Substitutions in a minibinder against a DUF1631 domain-containing protein

The target was a DUF1631 domain-containing protein from a Betaproteobacteria bacterium.

Target sequence: MEQQMASLQQLKLISAKRQQSVDPTQFRRFKLAGRLEDQIALAQAMLERRTYTKERVRSVRDASGMRSSVQVHTRVKPWWWVMENGKLALSIRYGSRVIALSPKSNAIECASLNDVVQALATVKAVVEAGELDAAITAVSEKVRAGFKA

Starting minibinder, 93 residues: DRELFFAKLEELEEFGEEREDEIPELLYRELEEYIEYAYEEAIFGEIREALRAYRIVLELLMPPEEAEEEAEEAEEEIRRRRRRRRRRRRRRQ

Folding the sequences together gives this model.
Amino acid sequence: MEQQMASLQQLKLISAKRQQSVDPTQFRRFKLAGRLEDQIALAQAMLERRTYTKERVRSVRDASGMRSSVQVHTRVKPWWWVMENGKLALSIRYGSRVIALSPKSNAIECASLNDVVQALATVKAVVEAGELDAAITAVSEKVRAGFKA
Amino acid sequence: DRELFFAKLEELEEFGEEREDEIPELLYRELEEYIEYAYEEAIFGEIREALRAYRIVLELLMPPEEAEEEAEEAEEEIRRRRRRRRRRRRRRQ
């Protein structure tokens, strides 16, 4: 007596898409990369002796409660500052927290604003390659834990 | 879905950044923490908790009546978006 072989044709095959949570790692990379782009644009503008603001379209209420869209300009605060030795220190921020760039380092020393631009570009590439995922996750988990405790 | 909430949260975050110099430093740090918490809760699908944090940020940035209106509008927009997605899936099936 022949034993019938299992076949996918005996199954009702469908195409289905399960609703999934956002990939936390990819979302955090995307968010941080966007903030790095803001910092690069700010640094480049300062090198050209221009001011920089982000242009946004914002929905606002008028006095009657009706919504309309307006264009707004948001200032970007630099992630770098001048140290006592005259060089620049650059920190990488995720929200209110500074990302640890190594076990003992939370900043990058830059000799000039041109170096800040290059450092920011390097960090952005590193973030997009996933090399800072553990450091970003550590910051994010501390934030969640602080509110759930 | 969560794209709408993330867009609203980003708008609120930027609104807060514009007012950073008007807010005491410790309160602004608290606001930043709530914004990050809202992002994280939304990432993990905890939309009710994310919206609660969103409302708290609104209350830090605007009068109570305005904050309530903004929070209710955001919640309703998210509910409308979820209903449209459910109808689209049913039509395709």

All structures and binding outcomes described here were computed rather than measured.

Round 1. With Glu17Gln+Ile43Leu, the binder was expected to bind far less tightly than the starting sequence. Both sites were at the interface: Glu17 in helix 1 had formed a salt bridge with target Arg35, and Ile43 in helix 2 had rested against target Pro24 and Phe27. The variant could not be placed reliably, leaving its contacts unknown, although neutral glutamine cannot preserve a charge pair.

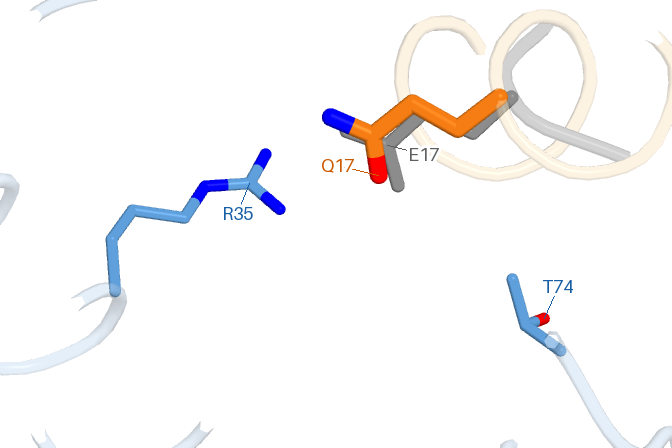
Glu17Gln near target Arg35 and Thr74, overlaid on the parent pose, with the old side chain gray, the new one orange and target residues blue. These views use one predicted model apiece and draw its polar contacts as dashes; only those that persist from model to model count as bonds in the text.

Round 2. The Glu11Asn+Glu33Trp variant showed much poorer predicted binding. Binder Glu11 had contacted target Arg58 and the Ser59 backbone, while Glu33 had hydrogen-bonded to target Ser96, paired with Arg97 and touched Phe147. No dependable binding arrangement emerged. Removing acids beside arginines, or introducing a bulky indole, may have been responsible.

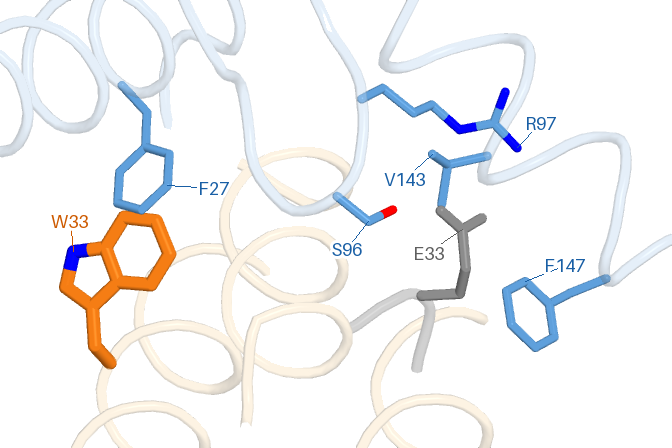
Glu33Trp overlaid on the parent pose, near target Ser96, Arg97 and Phe147.

Round 3. Grafting Ile43Leu+Phe44His onto the parent sequence improved its modelled grip on the target. In helix 2, Leu43 kept the nonpolar contacts with target Pro24 and Phe27 and also reached Val22. His44 lay against target Arg144, as phenylalanine had, but added a hydrogen bond. Either could have helped, and both were carried forward. Leucine's presence here suggested that Glu17Gln had been the liability in round 1.

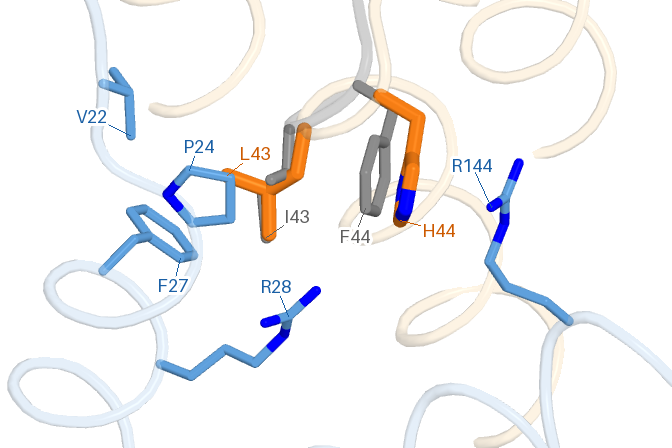
Ile43Leu+Phe44His with target Val22, Pro24, Phe27, Arg28 and Arg144.

Round 4. In this binder, Glu11Asp+Tyr37Lys sharply reduced predicted binding. The binder shifted, and Asp11, replacing a glutamate that now only grazed the target, formed salt bridges with target Arg56 and Arg58. Tyr37 had lain against target Arg144 and Phe147, whereas Lys37 retained only Phe147. Trading a ring for a positive charge near arginine plausibly outweighed the new pairings. The parent sequence was kept.

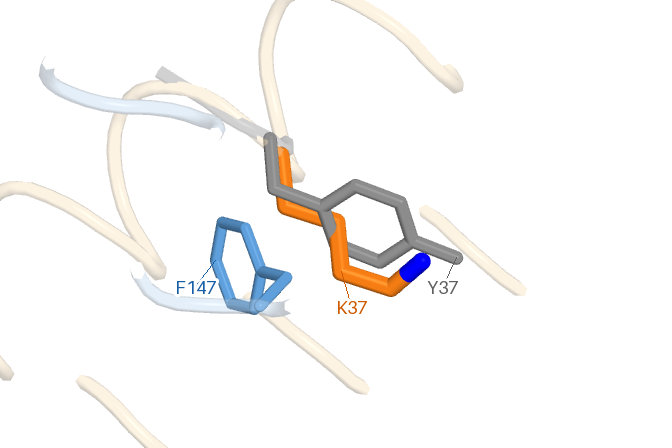
Tyr37Lys beside target Phe147, with the parent binder overlaid on the new pose.

Round 5. For the Glu41Gln+Glu69Ala variant, binding was expected to be on par with that of the parent sequence, which was retained. Binder Glu41 had paired with target Arg144 and Lys148, and Glu69 in helix 4 with target Arg61. Neither replacement held a lasting contact. The binder moved, however, and its Glu10 gained a salt bridge with target Lys54, so rearrangement may have offset the losses.

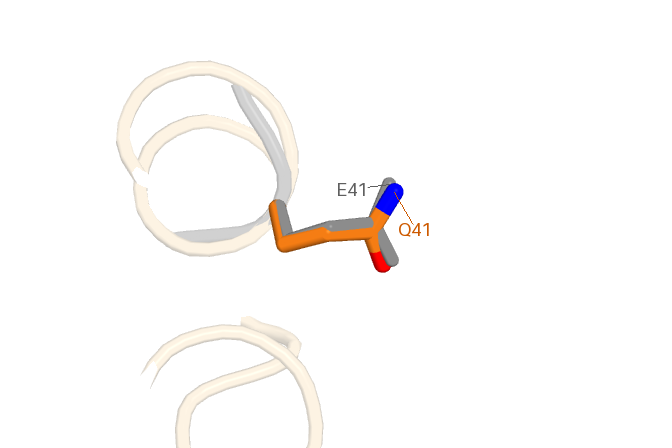
Glu41Gln, with the parent binder overlaid on the new pose and no target residue close enough to draw.

Round 6. With Glu18Asp+Glu32Asp, the binder was predicted to bind far less tightly. Asp18 kept the salt bridge to target Arg58 and the hydrogen bond to Thr74, but lost glutamate's packing against Val72 and Thr74. Asp32 lay against target Gly95 and Ser96 without reaching Arg93, glutamate's former partner. Binder Glu33 also lost its hydrogen bond to Ser96. Since charge was conserved, side-chain length appeared to matter at one or both sites.

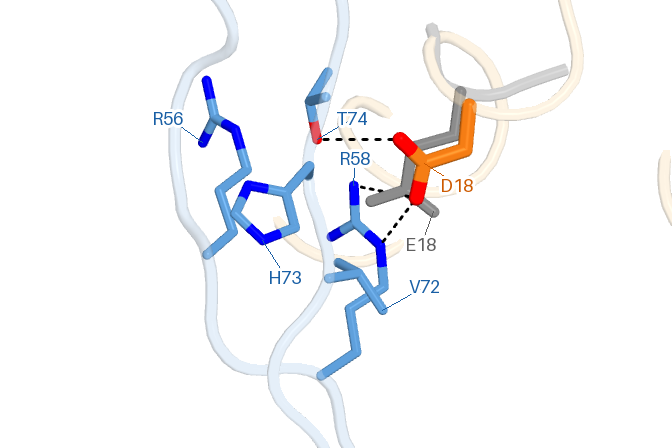
Glu18Asp among target Arg56, Arg58, Val72, His73 and Thr74.

Round 7. The Glu20Phe+Arg29Lys variant showed far poorer computed binding. Phe20 still lay against target Lys77 but could not form glutamate's salt bridge, while binder residue 29 only brushed target Ser96 before and after. The lost charge or the added hydrophobic bulk at position 20 was the likelier cause, although neither substitution was tested alone.

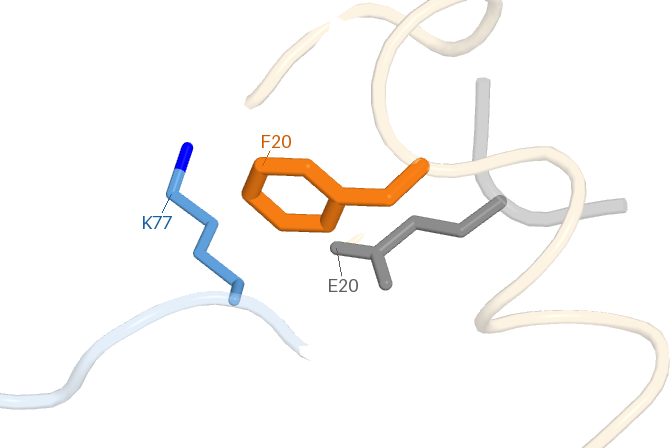
Glu20Phe beside target Lys77.

Round 8. Grafting Glu18Met+Asp21Glu onto the parent sequence greatly loosened its predicted grip. Met18 preserved the packing against target Val72 and Thr74 but gave up the Arg58 salt bridge and the Thr74 hydrogen bond. Binder residue 21 switched partners from target Lys77 to Arg75. Together with round 6, this suggested that position 18 needed both glutamate's length and its carboxylate.

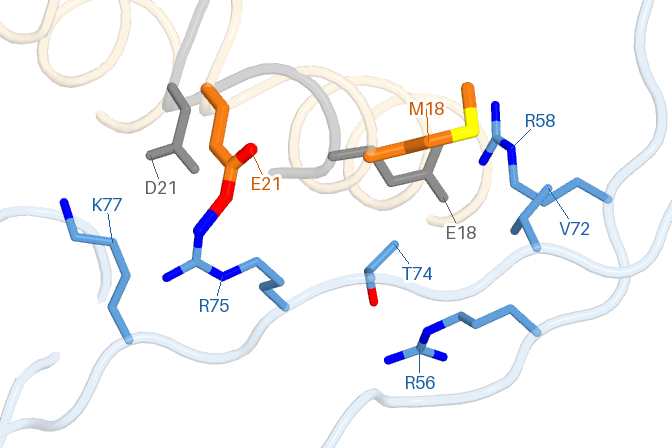
Glu18Met+Asp21Glu with target Arg58, Val72, Thr74, Arg75 and Lys77.

Round 9. In this binder, Glu17Ser+Glu32His reduced modelled binding. Short, neutral Ser17 lost the salt bridge to target Arg35, and His32 lost that to target Arg93, only skimming Ser96. Binder Glu18 also slipped from target Val72. As in round 1, removing the acid at position 17 accompanied a decline, and the parent sequence was kept.

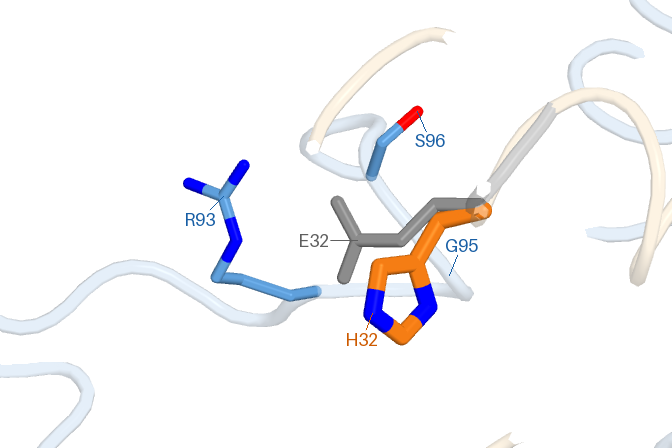
Glu32His near target Arg93, Gly95 and Ser96.

Round 10. For the His44Tyr+Glu70Arg variant, binding was expected to be much weaker than that of the parent sequence. Tyr44 stayed against target Arg144, gained Pro24 and moved its hydrogen bond from Arg144 to Arg28. In helix 4, Glu70 had paired with target Arg61 and Arg67, whereas Arg70 made no stable contact. Reversing the charge opposite these arginines was the more probable cause.

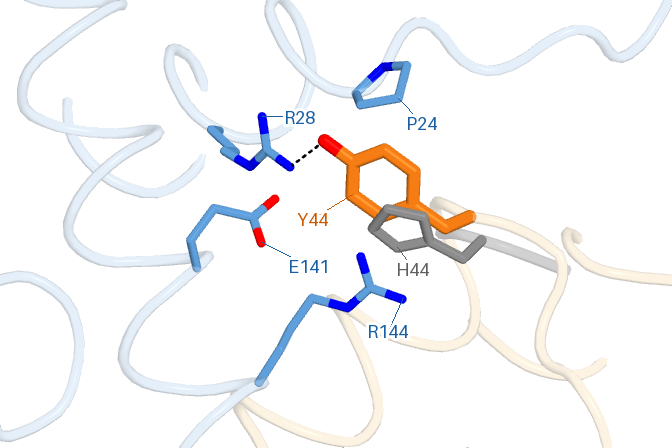
His44Tyr among target Pro24, Arg28, Glu141 and Arg144.

Round 11. With Glu36Val+Tyr39Glu, the binder was expected to bind more tightly. Glu36 had paired with target Lys31 and contacted Gly95 and Val143; Val36 instead nestled against Tyr94 and Val143. Glu39 kept tyrosine's contacts with target Phe27 and Lys31 and took over the salt bridge. Moving the acid one helical turn apparently preserved the pairing while freeing position 36 for nonpolar packing. Although binder Glu40 lost a hydrogen bond to target Ser140, both substitutions were carried forward.

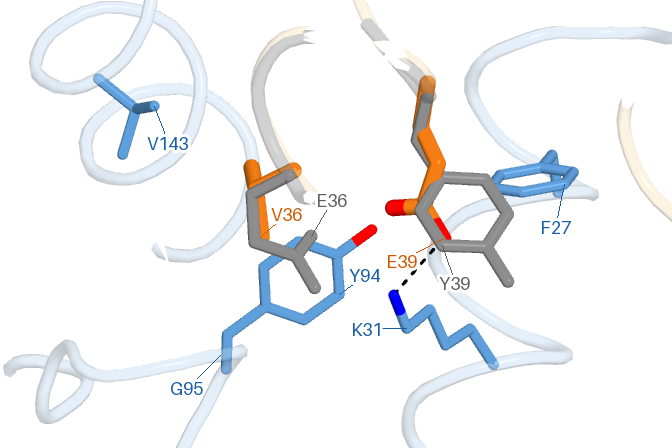
Glu36Val+Tyr39Glu with target Phe27, Lys31, Tyr94, Gly95 and Val143.

Round 12. The Arg2Met+Phe15Gln variant showed much poorer predicted binding. Binder Arg2 had only grazed target Ser21 and Val22, while Phe15 had lain against target Arg58. The variant docked differently, with Met2 on target Phe147 and Gln15 marginally touching Gln20. The ring at position 15 may have helped anchor helix 1, but so large a rearrangement obscured the cause.

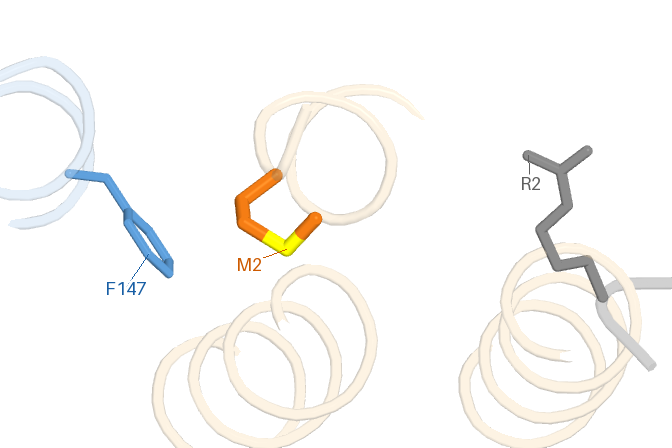
Arg2Met beside target Phe147, with the parent binder overlaid on the new pose.

Round 13. Grafting Phe6Leu+Glu14Gln onto the parent sequence left its computed grip essentially unchanged, and the pair was not adopted. Leu6 covered target Val22 and Phe27 as phenylalanine had, suggesting that an aliphatic side chain sufficed. Gln14 remained against target Arg56 without the salt bridge, and binder Glu3 gained contact with Val22.

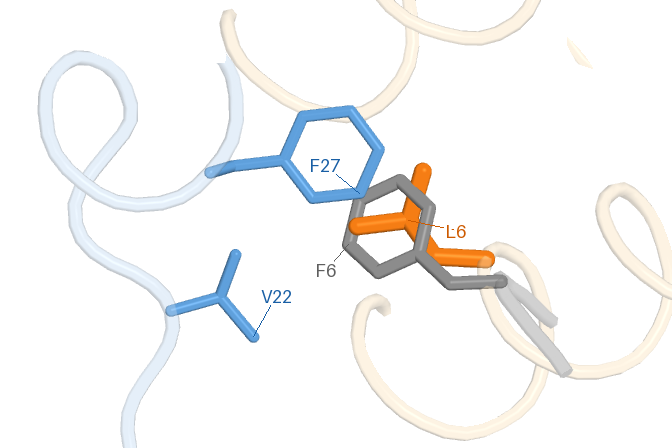
Phe6Leu against target Val22 and Phe27.

Round 14. In this binder, Phe6Leu+Glu40Ser did not appreciably alter predicted binding. Leu6 again kept its contacts. Ser40 lost glutamate's salt bridge to target Arg28 and its contact with Ser140, but stayed against Arg144 and hydrogen-bonded to Glu141. That bond, and a new one from binder Glu39 to target Tyr94, may have compensated. The parent sequence was retained.

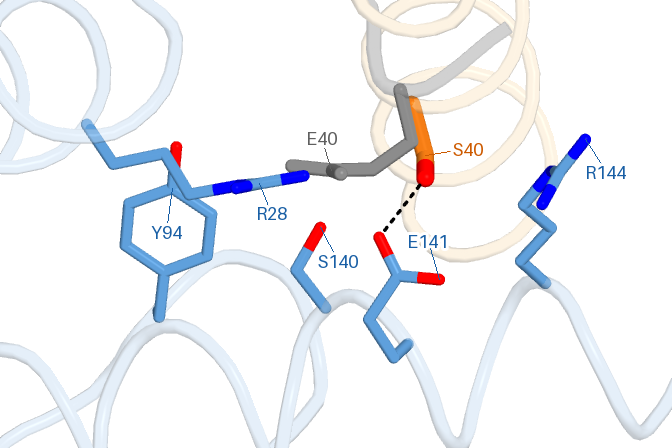
Glu40Ser among target Arg28, Tyr94, Ser140, Glu141 and Arg144.

Round 15. For the Glu20Gln+Glu32Leu variant, binding was expected to match that of the parent sequence, which again stood. Gln20 lay against target Lys77 without a salt bridge, so lost charge alone probably did not explain round 7. Leu32 contacted target Gly95 and Ser96 just as Glu32 did, that glutamate no longer pairing with Arg93 in this parent. Binder Glu10 gained a salt bridge with target Arg35.

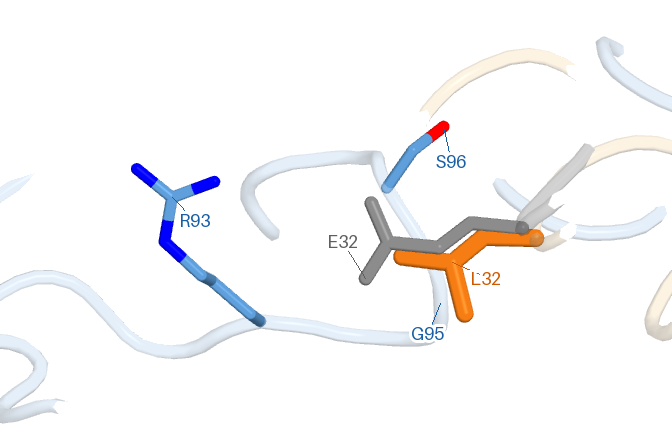
Glu32Leu near target Arg93, Gly95 and Ser96.

The best design was that of round 11, carrying Glu36Val+Tyr39Glu+Ile43Leu+Phe44His. It had a confidently modelled interface and was predicted to bind far better than the starting sequence.

Final sequence: DRELFFAKLEELEEFGEEREDEIPELLYRELEEYIVYAEEEALHGEIREALRAYRIVLELLMPPEEAEEEAEEAEEEIRRRRRRRRRRRRRRQ

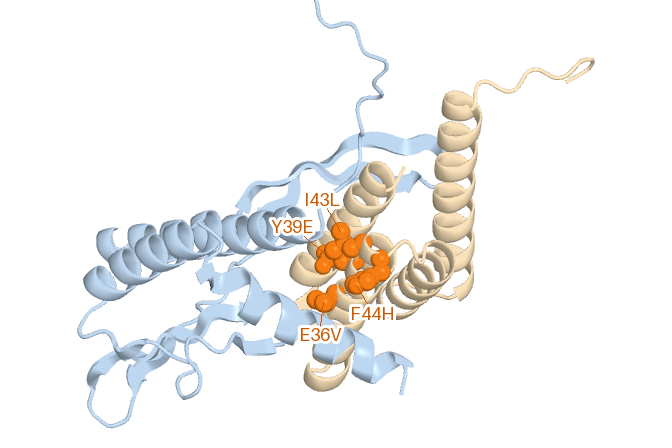
The final complex, with the target pale blue, the binder pale orange and the substituted side chains as orange spheres.

The predictions favored an acidic binder face against this arginine- and lysine-rich target, though substitutions were always paired and individual preferences remained inferences. The clearest cases were binder Glu17 opposite target Arg35, Glu18 reaching Arg58 across Val72 and Thr74, and Glu39 beside Lys31. Support was thinner for Glu33 at Arg97 and Glu70 at Arg61 and Arg67.

Among these charges, the models favored nonpolar side chains on the target's hydrophobic patches: binder Val36 against Tyr94 and Val143, and Leu43 with phenylalanine or leucine at position 6 against Val22 and Phe27. Rings appeared to suit binder positions 15 and 37, and His44 offered both packing and a hydrogen bond to target Arg144. Binder positions 14, 20, 32, 40, 41 and 69 tolerated certain neutral replacements. The predictions argued against positive charge at positions 37 and 70, shortening or neutralizing Glu18, removing the acid at 17, and large aromatics at 20 and 33.